Side-chain edits in a minibinder against a Megasphaera helix-turn-helix transcriptional regulator

The target is a helix-turn-helix transcriptional regulator from Megasphaera, possibly a single domain of the full protein.

Target sequence: MDQRITIDTLAQQYLINQTTLKNVFKAVYGTSLAAHIKEHRLLQAAELLCHSQDSMAEIAAKVGYESQSRFSAAFKKRFGELPTQYRKTH

Starting binder sequence: DEEDEDLGDLPAEILASLARFIKENDEYARAFLERMRNSDSEFARKARRAIAMFRELARIYGQ

Predicted complex (target, then binder):
């Protein structure tokens, strides 16, 4: 009972695949689960950029991006500038 | 979107934020369950399980 509870472990326990989870989430809450998660990943990344000395790789991993390049691209799309530039200006 | 990564490897901070959203918007879950309460379709059964799961996630990480 000291094991981390994740969406994947709960989905397995409830006998629901990720596709059904995403479809039901959108039908119920009116927004996609993936879009909500992405927004929160990027908002937390912005916070870390301003309030920590973590590297870009560390921030990407911490907020759940598998690659720094995917993180940087997503961040720029959301905030209009690369994470390294964001840190310098904020 | 299907291009977003596997949902099973989210950091605890992200899960807590999602849990807060689910808790703050539980009225939509209640409305959905009421709308489907007379349905015995496969989708309705899966949706009830999914909503139960979302509520449990919110309980675990919303504390």
């Amino acid at each position: 009972m000291d094991q981390r509870i994740t969406i994947d472990t709960l989905a397995q326990q409830y006998l629901i695949n990720q596709t059904t989870l995403k479809n039901v989430f959108k039908a119920v809450y009116g927004t996609s689960l993936a879009a909500h998660i992405k927004e929160h990943r990027l908002l937390q990344a912005a916070e870390l950029l301003c309030h920590s000395q973590d590297s870009m790789a560390e921030i990407a991993a911490k907020v759940g991006y598998e690659s720094q390049s995917r993180f940087s691209a997503a961040f720029k799309k959301r905030f209009g500038e690369l994470p390294t530039q964001y840190r310098k200006t904020h | 979107d299907e291009e977003d990564e596997d949902l099973g490897d989210l950091p605890a901070e992200i899960l807590a934020s999602l849990a807060r959203f689910i808790k703050e918007n539980d009225e939509y879950a209640r409305a959905f369950l009421e709308r489907m309460r007379n349905s015995d379709s496969e989708f309705a059964r899966k949706a009830r399980r999914a909503i139960a799961m979302f509520r449990e996630l919110a309980r675990i990480y919303g504390q």

All structures and effects on binding described here come from computation, not from experiment.

1. The binder edits E5S and N25Q leave predicted binding about level with the starting design. In the N-terminal loop, S5 gives up a marginal contact with target R41 and makes a backbone hydrogen bond to target K22. On helix 1, the longer Q25 rests on target Y29 just as N25 does. The starting design remains the parent, meaning the best design so far and the one on which the next step builds.

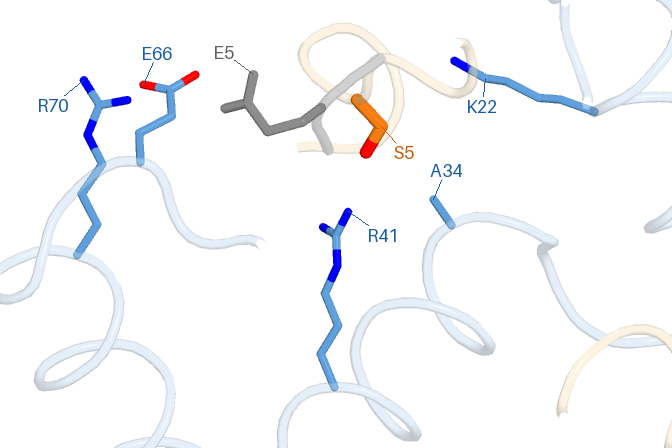
E5S near target K22, A34 and R41, with the old side chain in gray, the new one in orange and target residues in blue. Dashes in these pictures mark polar contacts in a single prediction; some don't hold up in repeat predictions, and the text doesn't count them.

2. With I14D, I22V and F32Y, all on helix 1, the binder is predicted to bind more tightly. I14 lies against target H40 and R41, whereas D14 touches target I37 and forms a salt bridge with R41. Giving that arginine a charged partner is a plausible source of the gain, though the edits are not tested separately. V22 shifts from target F25 to Y29, Y32 keeps target V28 but leaves A27, and binder S17 gains hydrogen bonding to target H36. This variant becomes the parent.

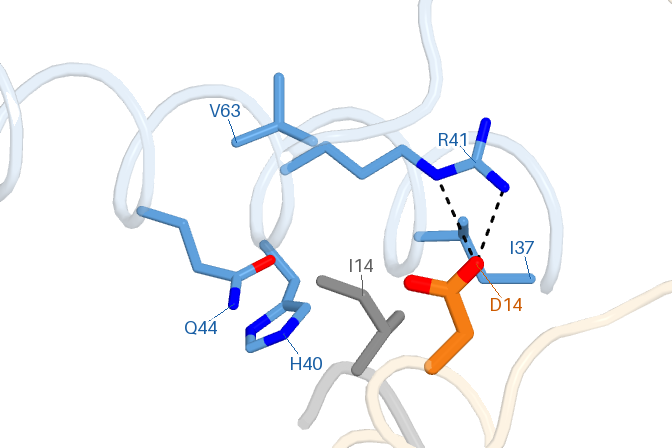
I14D among target I37, H40, R41 and Q44.

3. Combining E13T, Y28H and K46A makes little difference to predicted binding. T13 hydrogen-bonds to target H40, which E13 only grazes, and H28 settles against target V28 and Y29. On helix 2, the short A46 loses most of the contact that K46 has with target T20. Gains and losses may cancel, or each may be small. The parent is kept.

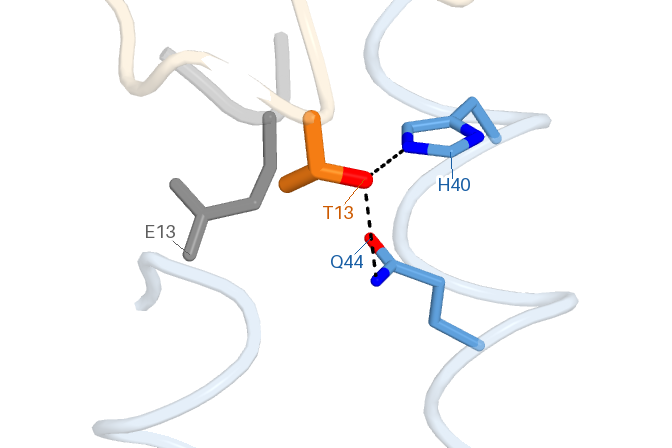
E13T beside target H40 and Q44.

4. E2S, D14N and F21L together are predicted to diminish binding sharply. The variant cannot be placed on the target with confidence, so only the old contacts offer clues. E2 is peripheral, but neutral N14 cannot reproduce the salt bridge to target R41, and leucine lacks the flat ring that F21 sets among target F25, Y29, T31 and H36. Either loss could be responsible, and the edits are discarded.

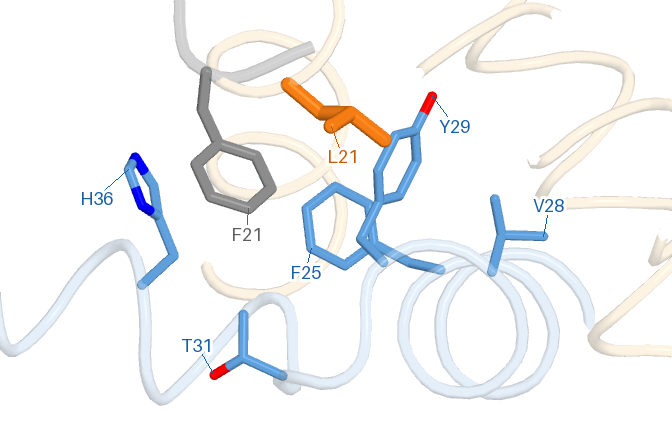
F21L near target F25, Y29, T31 and H36, with the variant superimposed on the parent's pose.

5. The variant carrying V22M and L57R is predicted to bind far more weakly, again with no reliable placement. In the parent, V22 meets target Y29, and L57 on helix 2 meets target L10. Arginine would bring a charge into that nonpolar contact, while methionine may be too long for position 22. The two explanations cannot be separated, and the parent stands.

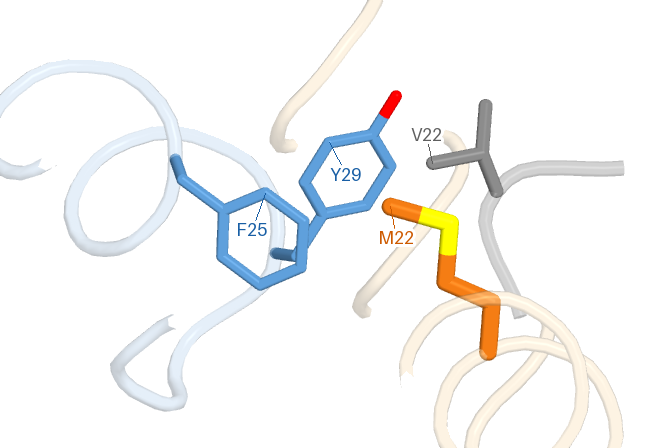
V22M near target F25 and Y29, with the variant overlaid on the parent's pose.

6. The helix 1 edits E13D and Y28K are predicted to boost binding. The shorter D13 hydrogen-bonds to target H40 and Q44, both of which E13 hardly reaches. K28 lies against target Y29, which the tyrosine only brushes, and binder A29 joins it there. Step 3 also adds contacts from these positions without a net gain, so the particular side chains, or the retained K46, may matter. Both edits are carried forward.

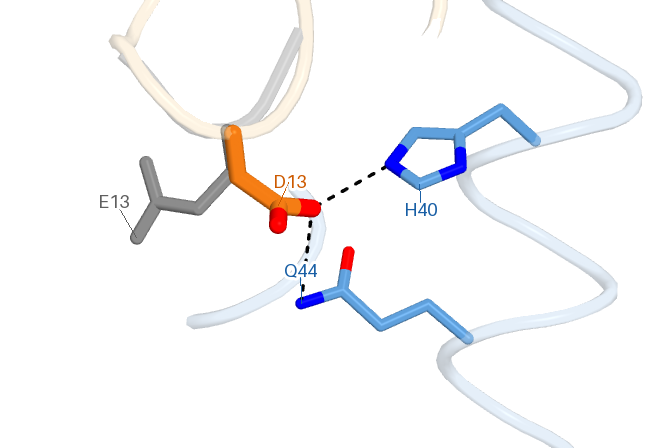
E13D with target H40 and Q44.

7. G8S, L18I and K46L yield a design predicted to bind more tightly than its parent. In the loop, serine supplies a hydroxyl where glycine has no side chain, and S8 hydrogen-bonds to target Q18. On helix 1, the branched I18 keeps target L33 and exchanges F25 and H36 for I37. L46 maintains the contact with target T20 without lysine's charge. Binder L15 and L57 also pick up target T6 and I7, respectively, so the benefit may be distributed. This is the new parent.

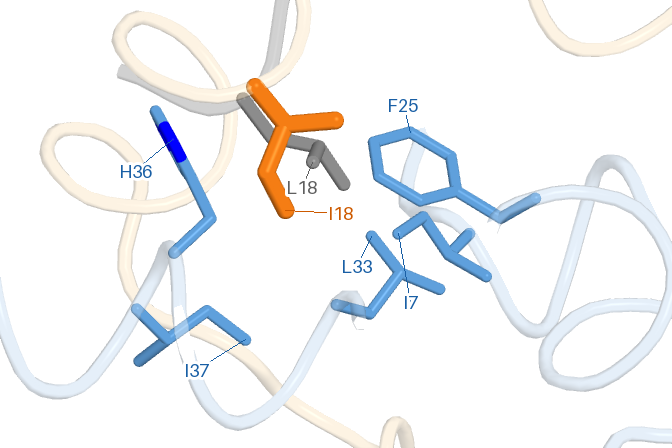
L18I among target I7, F25, L33, H36 and I37.

8. Introducing E3Q, N25P and L46V is predicted to weaken binding greatly. Q3 has no consistent partner, and P25 and V46 all but lose target Y29 and T20, respectively. Binder K28 also leaves target Y29, and binder F43 leaves target N23 and V24. Since shortening residue 46 is tolerated in step 3, proline is the likelier cause: it lacks the backbone NH that a helix uses and may distort helix 1. The edits are dropped.

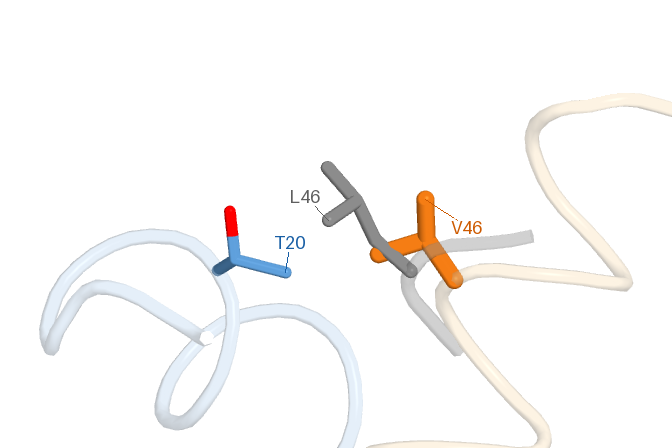
L46V next to target T20.

9. A large fall in predicted binding follows L7Q and K28P. L7 nestles among target I7, Q18, K22 and L33, with a backbone hydrogen bond to Q18, whereas polar Q7 holds no steady contact. Binder E5, S8 and L10 lose their hydrogen bonds too, suggesting that the leucine anchors the loop. P28 gives up target Y29 and puts a proline into helix 1, so it may share the blame. The parent is unchanged.

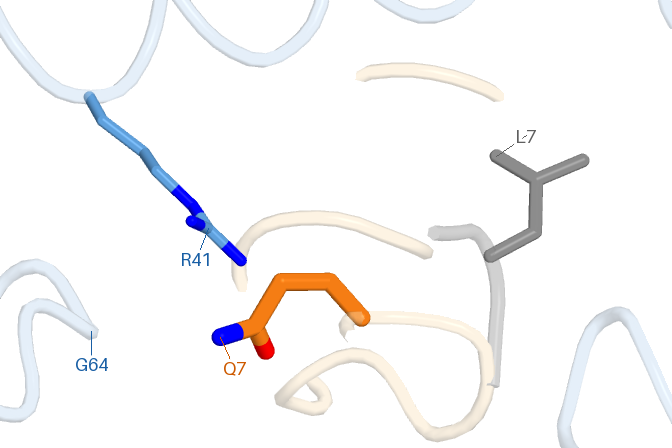
L7Q with target R41 and G64, the earlier binder being superimposed on the variant's pose.

10. After the loop edits E3N and E5F, predicted binding is essentially unchanged. N3 loses only marginal contacts. F5 retains the backbone hydrogen bond to target K22 that E5 makes in the current parent, and adds its ring to target A34 and I37. This extra nonpolar contact brings no evident benefit, and neither edit is retained.

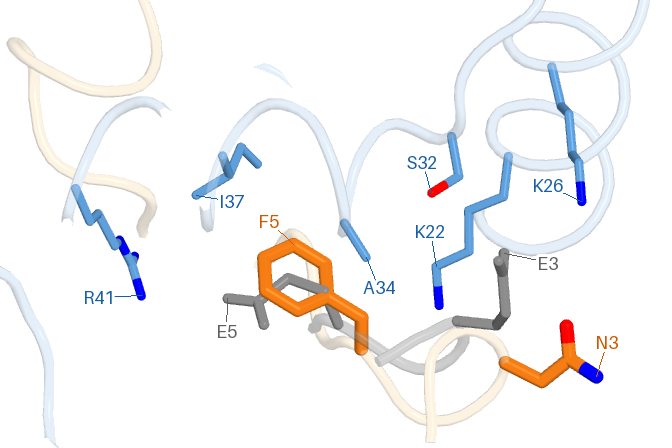
E5F and E3N near target K22, A34, I37 and R41.

11. With E3Y, L10F and R49Q, the binder is predicted to bind much more weakly. Y3 finds no lasting partner. The bulkier F10 keeps target I37 and reaches I7, but the backbone hydrogen bond to target R4 disappears, as does the bond from binder S8 to target Q18. On helix 2, Q49 still touches target I16 but lacks arginine's hydrogen bonds to the backbone of target Y14 and L15. Loop crowding and the loss of arginine are both plausible causes, and the parent stays.

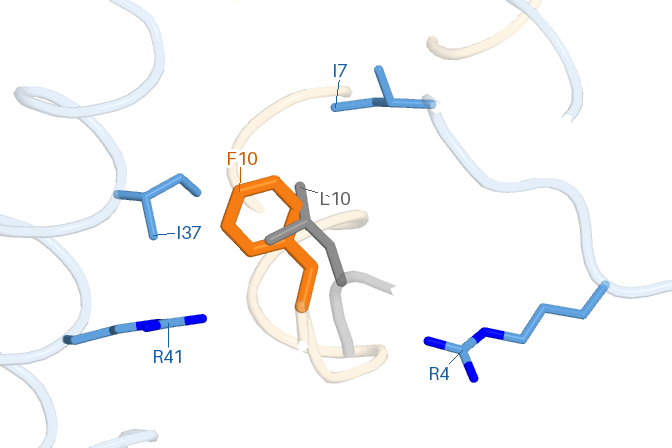
L10F among target R4, I7, I37 and R41.

12. A29V, A47L and E56S are predicted to diminish binding. V29 and L47 touch the same target residues as the alanines they replace, Y29 and V24, while residue 56 remains peripheral. However, binder F43 loses target N23 and V24, and binder I51 loses target V28. The larger side chains may be holding helix 2 away from the surface. The variant is set aside.

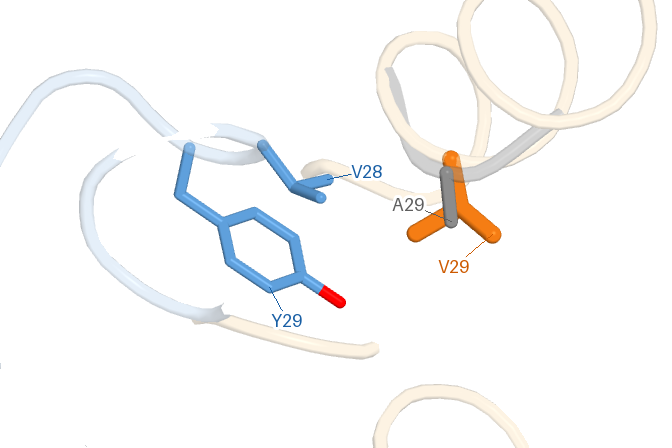
A29V beside target V28 and Y29.

13. The set E5M, D9P and Y61L is predicted to bind about as well as the parent. M5 reaches target A34 and I37, much as F5 does in step 10, and P9 loses only a glancing contact with target R4. L61 surrenders both the packing and the hydrogen bond that Y61 makes with target I5. That contact therefore looks dispensable, unless methionine compensates for it. The parent is retained.

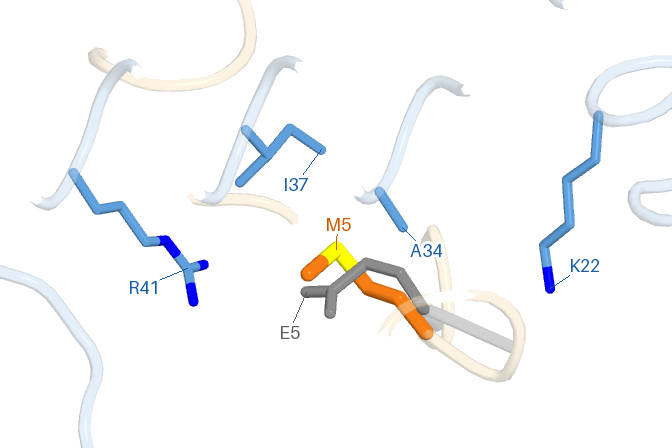
E5M near target K22, A34, I37 and R41.

14. Making D13Y, A29W and Y32V on helix 1 is predicted to diminish binding severely. Y13 replaces the hydrogen bond to target H40 with packing on H40 and V63. W29 spreads across target V24, V28 and Y29 and hydrogen-bonds to Y29, while V32 keeps target V28. Meanwhile, binder L10, L15 and F43 lose target R4, T6 and N23, respectively. The large rings may gain local contact at the expense of overall fit. None of the edits is kept.

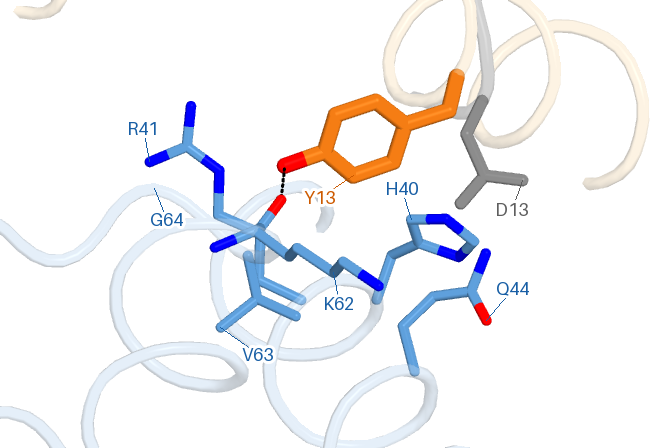
D13Y near target H40, R41, Q44 and V63.

15. The variant with D6T, P11V and D13L is predicted to bind more weakly. T6 stays marginal, and V11 newly touches target G64. L13 lies on target H40, Q44 and V63, but H40 loses its hydrogen bonds from binder residues 13 and 17. As in step 14, a bulky replacement for D13 accompanies lost contacts with target R4 and T6, although removing proline could also loosen the loop. The parent carries on.

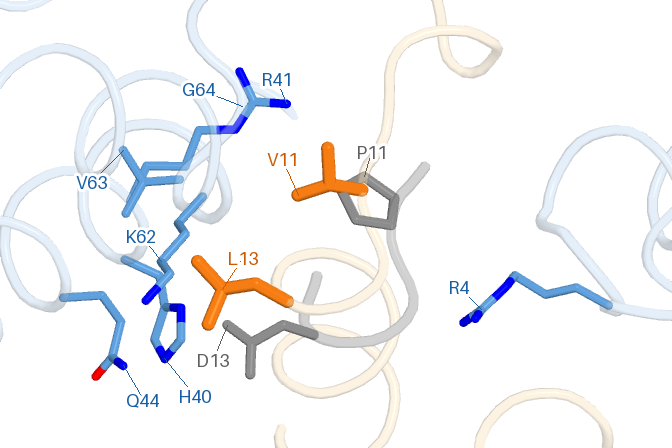
D13L and P11V near target R4, H40, Q44, V63 and G64.

16. E5N, L7E and Y61V give a design predicted to bind far more weakly. E7 forms a salt bridge with target K22 but abandons target I7, Q18 and L33. N5 loses the backbone hydrogen bond to K22, and V61 leaves target I5. Because positions 5 and 61 tolerate other edits in step 13, L7E is the leading suspect. Read with step 9, this suggests that a salt bridge cannot replace the leucine's nonpolar fit. The edits are not adopted.

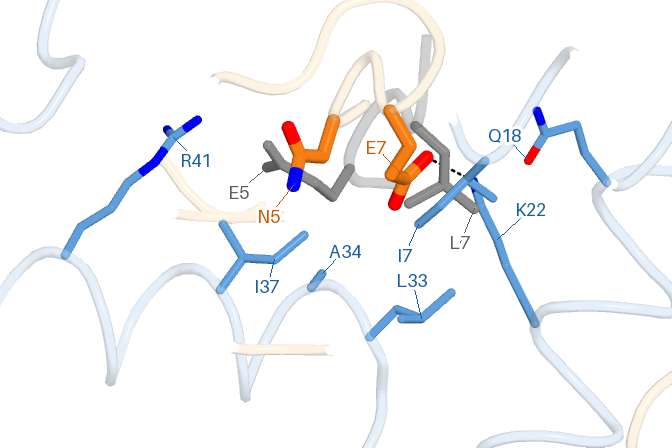
L7E and E5N near target I7, Q18, K22 and L33.

17. Predicted binding holds steady with S8L, A52T and M53L. On helix 2, L53 occupies the same site as methionine, among target L10, A11, Y14 and L21, and T52 makes fuller contact with Y14. L8 forfeits the hydrogen bond to target Q18, which suggests that this bond is not essential. The parent is not replaced.

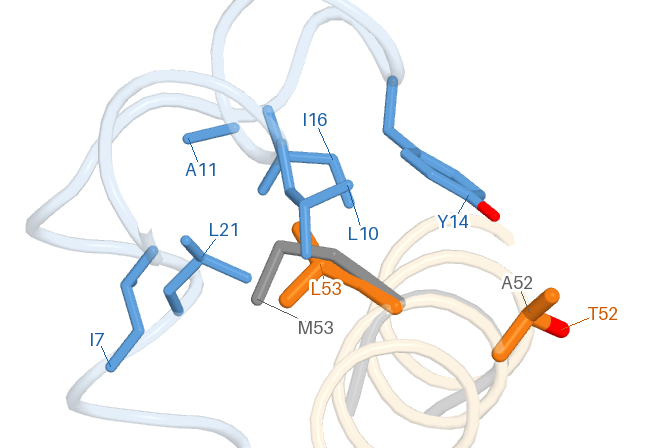
M53L and A52T near target L10, A11, Y14 and L21.

18. A12I, D13S and D14E have no appreciable effect on predicted binding. I12, like alanine, only skims target R4. Binder residues 13 and 17 lose their hydrogen bonds to target H40, but the longer E14 supplies one while preserving the salt bridge to target R41. This exchange may explain the even result, and the parent remains.

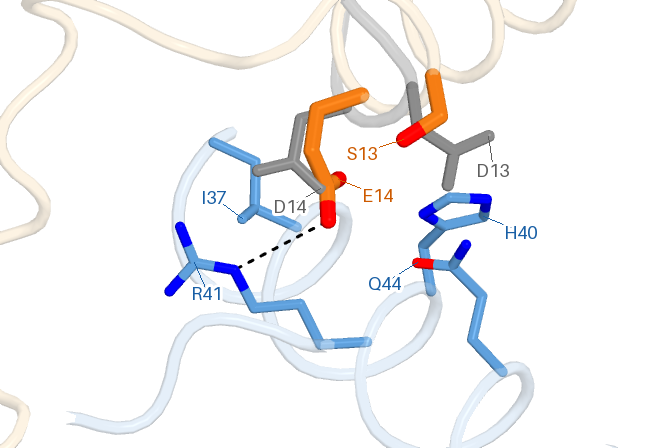
D14E and D13S near target H40, R41 and Q44.

The best design overall is that of step 7, which is predicted to bind far more tightly than the starting design and has a confidently modelled interface. It carries G8S, E13D, I14D, L18I, I22V, Y28K, F32Y and K46L.

Final binder sequence: DEEDEDLSDLPADDLASIARFVKENDEKARAYLERMRNSDSEFARLARRAIAMFRELARIYGQ

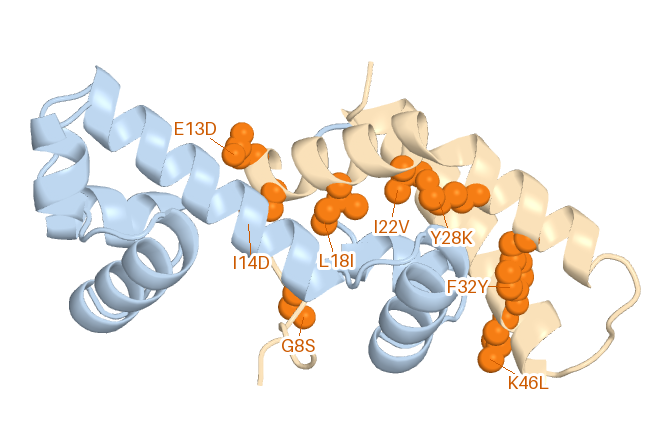
The final complex, with the target in pale blue, the binder in pale orange and side chains that differ from the start as orange spheres.

Although grouped edits leave individual contributions uncertain, the predictions favor a nonpolar core with selected polar contacts around it. The core comprises binder L7 against target I7 and L33, I18 against target L33 and I37, and aromatic F21 among target F25, Y29 and H36. On helix 2, methionine or leucine at 53, together with F54 and L57, covers target L10, L21 and F25. The favored polar contacts are aspartate or glutamate at binder position 14 for target R41, a small polar residue at 13 near target H40, and R49 for the backbone of target Y14 and L15.

The predictions also favor keeping binder positions 29 and 47 small. They argue against polar replacements for L7, a charge at 57, prolines within helix 1, and bulky rings or hydrophobic groups at 13, with phenylalanine at 10 also suspect. Binder positions 5, 8 and 61 appear more permissive, and added contact alone is a poor guide to tighter predicted binding.